Interviewer: A phenylalanine sits on a strand in the middle of this site, with helices and loops around it. The target is a GGDEF domain-containing protein from Aliarcobacter.

Target sequence: MIILDIDFFKQYNDTYGHQEGDFVIKSVANVLKNRTNRAGDFAFRVGGEEFAVISHIEKSKVMDYALLIKDDIENLKIEHSGNKVSQYVTISLGVVCKSGLEINSSEELYKNADENLYEAKRSGRNRVVLK

Starting 94-residue minibinder: SSERAVEEFKEFYEKFKREVRSGRLKTTKEEVIEELQRLHRAGALDGYIVGNDDDDDDFFLDFLEKIEALYDSGEYNIISLVLYILLVRMLRSQ

Modelled complex:
């Protein structure tokens, strides 16, 4: 499970306007759509600038998968003058990988991914945290 | 109203979650699908599921097909997670 957030998105809207912010949201959504094509894969917009992804990626590959999404977004090359960590729009991602038969509550999975997202932001943004 | 639909959905989710945790699922596939269709008709899912315009019924049908496949394969914990993610967005929108 992945929760992601657009880095400095309030500043983006303040600089470029809400119409341009909506374009960024749609662009992120399109990247996620293209990365969630398998049966049982889902992508959701869970907030104004926040998305969630459910995927059947193996634990050994989930970091690479999350990094591909991060790089796809930056490689859109959408200028973001208010971004302190790149000249382009970037995202931060928190990842939790459910392994084996150990199944916690949905609430706990979401909370853990959200905590990892917070750590990704706090540690410098434009990055993935998997714990 | 959308607010009533959200509260009813929260109750549905809590019941489904309890049944899955106990290992004694009573909620049928049809009941899950009907609840999601109810939310869709009420407009409560507009803009939540990535890859769909708010009015794209074809994409919503694809979403339902994925949910049916999960139910048929016994992946109830993934369905519970999907329902929870939908609920999180709905509660934030209040």

What kind of evidence do we have?

Designer: Every structure and binding outcome here is a computer prediction, not a measurement. That phenylalanine is the target's Phe44. Swaps are always in the binder, and the residues they touch are the target's.

Interviewer: The first trial is Y84A/V88I, in the binder's fourth helix. Tyr84 rests against Ser106, Glu107 and Tyr110, and Val88 against Tyr110. Does the variant outperform the start?

Designer: No, it is predicted to underperform. Ile88 keeps its contact, but Ala84 only grazes Ser106. Losing the ring's broad cover of that target helix probably costs binding.

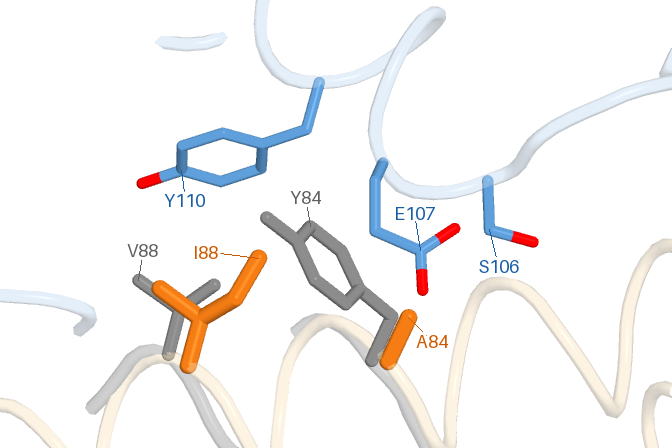
Y84A/V88I beside Ser106, Glu107 and Tyr110, with old side chains gray, new ones orange and target residues blue. Each close-up shows one of several predicted models, with close polar atoms joined by dashes; the description keeps to bonds found in a majority of the models.

Interviewer: In that same binder helix, Arg89 and Arg92 hydrogen-bond to the backbone of the target's Arg45 and Val46 respectively, and Arg92 pairs with Glu50. Does R89V/R92L hurt or help?

Designer: Neither, in the model, so the start stays. Val89 lies against Val46, and Leu92 hardly reaches it. The polar links seem dispensable, or perhaps ending the repulsion between Arg89 and Arg45 offsets their loss.

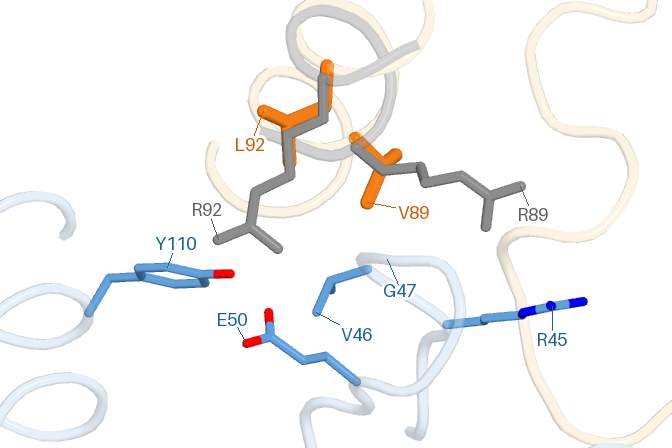
R89V/R92L near Arg45, Val46 and Glu50.

Interviewer: I67F/Y84F changes Tyr84 again, plus Ile67, which meets Phe42 from the third helix. Is affinity gained or lost?

Designer: Predicted affinity falls. Phe84 keeps all three neighbours, while Phe67 scarcely touches Phe42. Either a poor fit at 67 or the missing hydroxyl could be responsible.

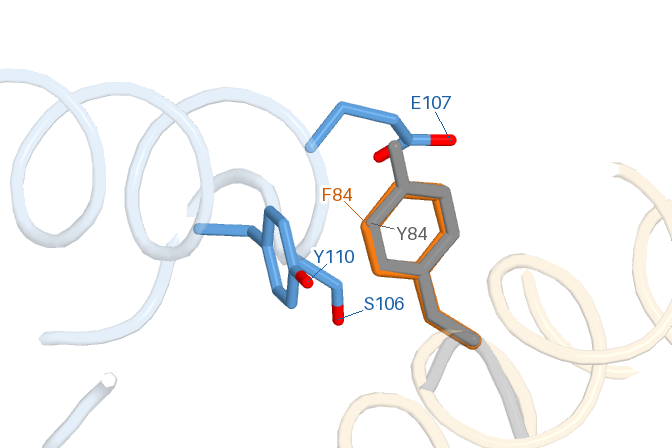
Y84F beside Ser106, Glu107 and Tyr110.

Interviewer: The binder's loop residue Val50 contacts Ala29, Ala43, Phe44 and Phe51, and bonds to Ala43 backbone to backbone. Leu70 touches Phe42, and Ile85 sits among Met1, Phe44, Ala52, Ile54 and Tyr110. Does V50Y/L70V/I85E beat the start?

Designer: No, it is predicted to do far worse. Val70 still meets Phe42, but Tyr50 loses the backbone bond and the snug fit. Glu85 puts a charge among oily side chains, where shedding water is probably costly.

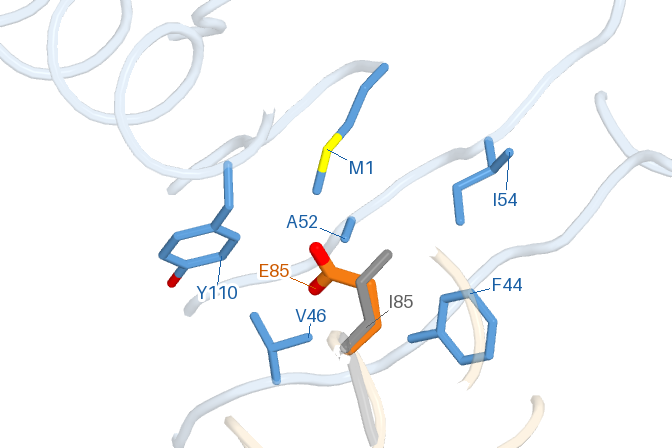
I85E among Met1, Phe44, Ala52, Ile54 and Tyr110.

Interviewer: Does V50I/I85G, at two of those positions, hurt or help?

Designer: It hurts predicted binding badly. Ile50 keeps valine's neighbours and adds Lys33, though the backbone bond goes. Gly85 is the likelier cause, since it leaves the hydrophobic patch unfilled and can weaken a helix.

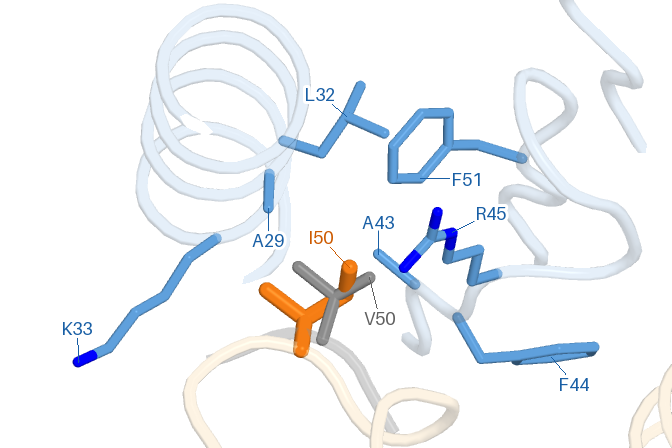
V50I near Ala29, Lys33, Ala43, Phe44 and Phe51.

Interviewer: Tyr13, in the first helix, hydrogen-bonds to Glu107. In the fourth, Ile78 touches His56, and Val82 touches Phe42 and Phe44. What does Y13S/I78R/V82L do to affinity?

Designer: It lowers the computed affinity. Arg78 bonds to His56 and Leu82 adds Ile54, but Ser13 loses hold of Glu107. That loss may outweigh the additions.

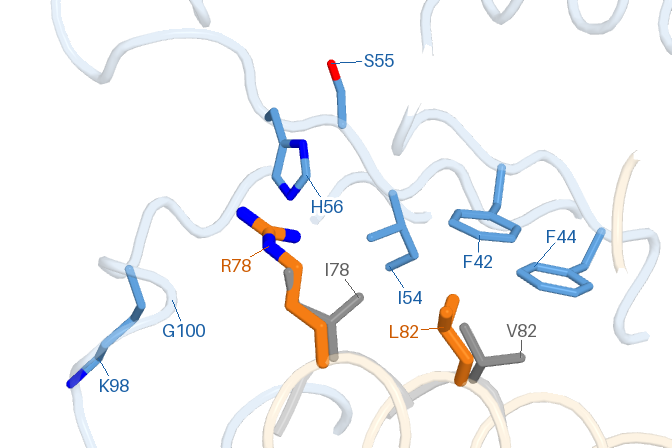
V82L and I78R near Phe42, Phe44, Ile54 and His56.

Interviewer: Lys66 bonds to Asp41's backbone and leans on Phe42, while Asn77 touches Ile103. Does K66Y/N77V/Y84R outperform the start?

Designer: No, the prediction is weaker. Tyr66 trades Asp41 for His56, and Val77 shifts to Lys98, Asn104 and Ser105. Arg84 forms a salt bridge with Glu107 as the binder's Tyr13 lets go of it, so the new link may merely displace an old one.

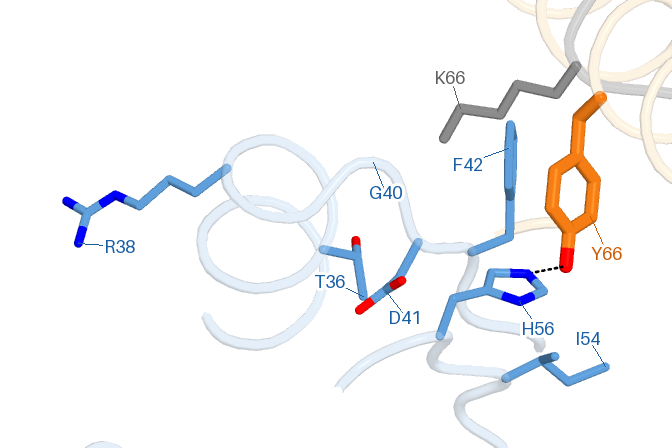
K66Y near Asp41, Phe42 and His56.

Interviewer: D46R/V82I changes the binder's Asp46, a loop residue with no steady contact, and Val82, on the two phenylalanines. Hurt or help?

Designer: It is predicted to help, and becomes the best design so far. Ile82 adds Ile54, plausibly filling the space better. Leucine reached it too in a losing variant, though, and Arg46 could act through overall charge despite making no steady contact, so neither swap gets sole credit.

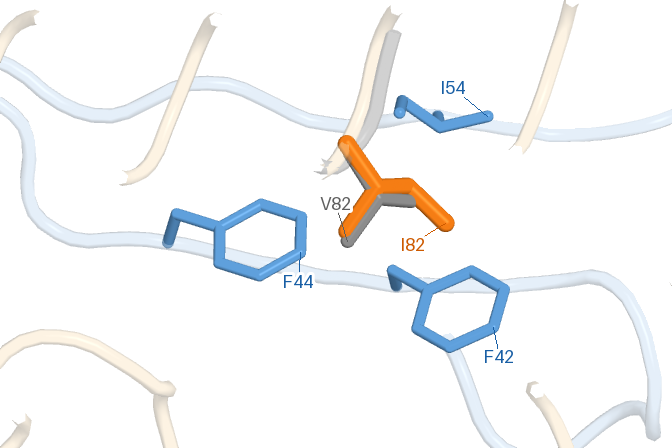
V82I against Phe42, Phe44 and Ile54.

Interviewer: On that new base, the binder's Tyr48 and Val50 pair with the backbone of Arg45 and Ala43, and Phe63 covers Phe42 and Phe44. Does Y48H/V50R/F63Q gain affinity or lose it?

Designer: It loses, by prediction. Both backbone bonds vanish, Arg50 lands near the similarly charged Lys33, and Gln63 keeps only Phe42. These polar side chains seem ill suited to a greasy strand edge.

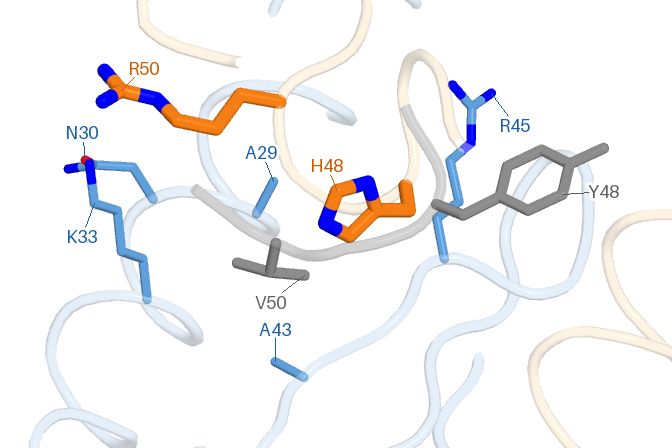
V50R and Y48H near Lys33, Ala43 and Arg45, with the old binder laid onto the new pose.

Interviewer: E34R/V50G/N77Y changes Val50 again, along with Glu34, which has no steady contact, and Asn77, now also bonded to Gly100's backbone. Does it beat the best design so far?

Designer: No, it underperforms in the model. Arg34 stays out of contact, Gly50 merely brushes Lys26 and Ala29, and Tyr77 loses the bond. Removing the side chain at 50 probably unseats the loop.

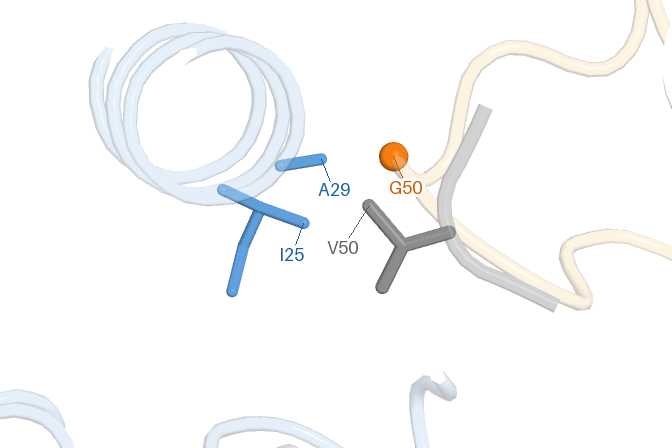
V50G near Ile25 and Ala29, with the old binder laid onto the new pose.

Interviewer: Y84L/R92I replaces the ring over Tyr110 and the arginine paired with the target's Glu50. Does that hurt or help?

Designer: It is expected to hurt. Leu84 keeps the same neighbours, but Ile92 loses its polar links, and the binder's Leu81 loses a bond to Ser106. Since Arg92 was replaced earlier without net cost, I suspect the missing tyrosine.

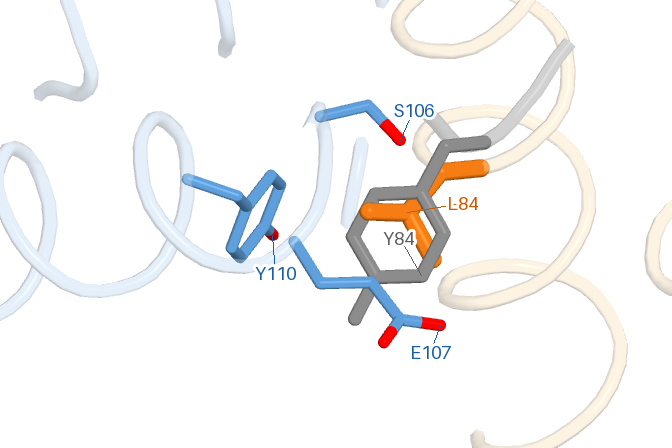
Y84L beside Ser106, Glu107 and Tyr110.

Interviewer: Y48I/V50I/N52Q changes both backbone-pairing loop residues and Asn52, which has no steady contact. Is affinity gained or lost?

Designer: Predicted affinity rises, making this the best design so far. Both backbone bonds hold, Ile48 adds contact with Phe44, Ile50 keeps valine's neighbours, and Gln52 stays free. Isoleucine favors an extended backbone, which may suit this pairing, though no swap is isolated.

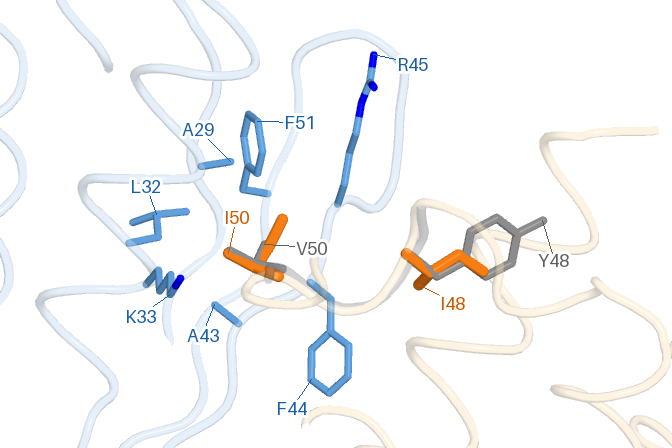
V50I and Y48I along Ala43, Phe44 and Arg45.

Interviewer: From there, consider E75R/I78F/I82M. Glu75, in a loop, grazes Gly100, Ile78 meets His56, and Ile82 spans Phe42, Phe44 and Ile54. Does it outperform?

Designer: No, modelled binding is weaker. Arg75 bonds to His56 and Phe78 adds Ile54 and Gly100, but Met82 retains only Phe44. Gains at the rim apparently cannot replace central packing.

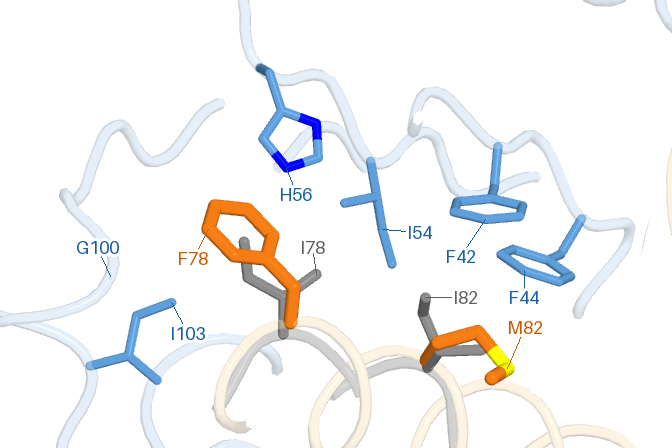
I78F/I82M near Phe42, Phe44, Ile54 and His56.

Interviewer: K66R/E75K/L86M changes the lysine bonded to Asp41, Glu75 again, and Leu86, which rests on Phe44. Hurt or help?

Designer: Neither, as predicted, so it is not kept. Arg66 and Met86 preserve the old contacts with similar chemistry, and Lys75 only skims His56.

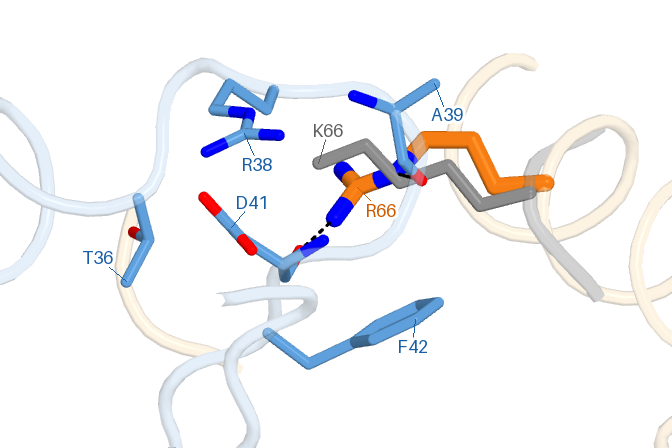
K66R beside Asp41 and Phe42.

Interviewer: Asp62, in the third helix, has no steady contact, and Asn77 now bonds to the backbone of Gly100 and Ile103. Does D62Q/N77K gain or lose affinity?

Designer: Computed affinity is about level, and the design stays as it is. Gln62 remains free, and Lys77 keeps the Ile103 bond, which may suffice.

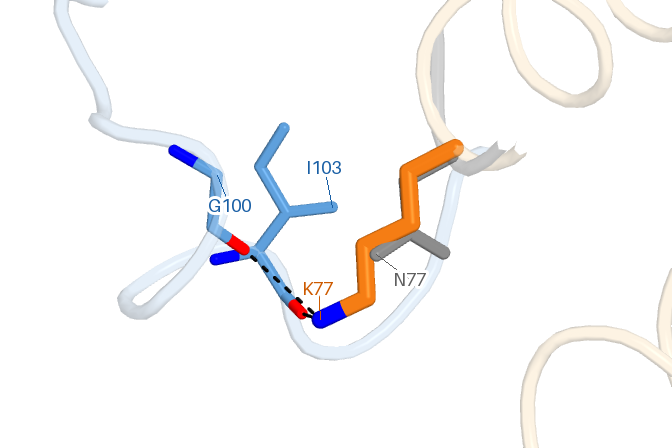
N77K near Gly100 and Ile103.

Interviewer: E75Q/L81H/Y84R changes Glu75, Tyr84 and Leu81, which nestles among Met1, Ile54, Ser106 and Leu109. Does it outperform the best design so far?

Designer: No, it is predicted to fall far behind. Gln75 hardly touches His56, His81 loses Met1 and Ile54, and Arg84 loses Tyr110. Two polar replacements probably loosen the fourth helix's grip.

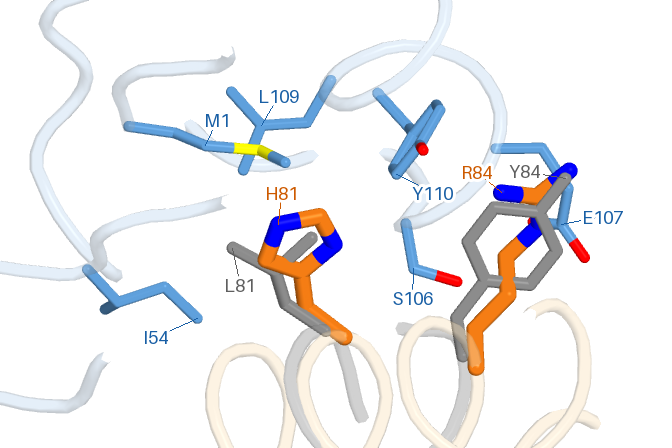
L81H and Y84R near Met1, Ile54, Ser106, Glu107 and Tyr110.

Interviewer: Which design is best overall?

Designer: The one carrying D46R/Y48I/V50I/N52Q/V82I, with a confidently modelled interface and far better predicted binding than the start.

Final sequence: SSERAVEEFKEFYEKFKREVRSGRLKTTKEEVIEELQRLHRAGALRGIIIGQDDDDDDFFLDFLEKIEALYDSGEYNIISLILYILLVRMLRSQ

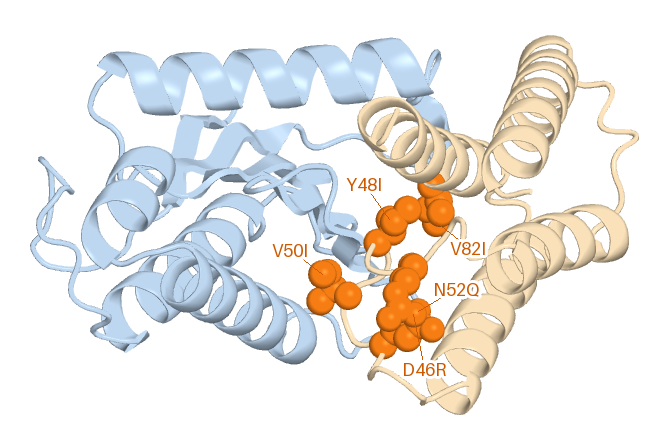
The final complex, with the target pale blue, the binder pale orange and the changed side chains as orange spheres.

Interviewer: What does this target want from a binder?

Designer: The predictions favor hydrophobic cover over its Phe42, Phe44, Ile54 and Met1, supplied by the binder's Phe63, Leu81, Ile82 and Ile85. They favor isoleucines at binder positions 48 and 50, with the loop's backbone paired to the target strand. Tyr84 is worth keeping against Tyr110, since every variant replacing it fares worse, although always alongside other swaps. The rim is more tolerant, accepting arginine at 66, lysine at 77 and the joint loss of Arg89 and Arg92. The predictions argue against glycine or charge at 50 and 85, a bulky ring at 50, polar residues at 81, and trading central packing for peripheral hydrogen bonds.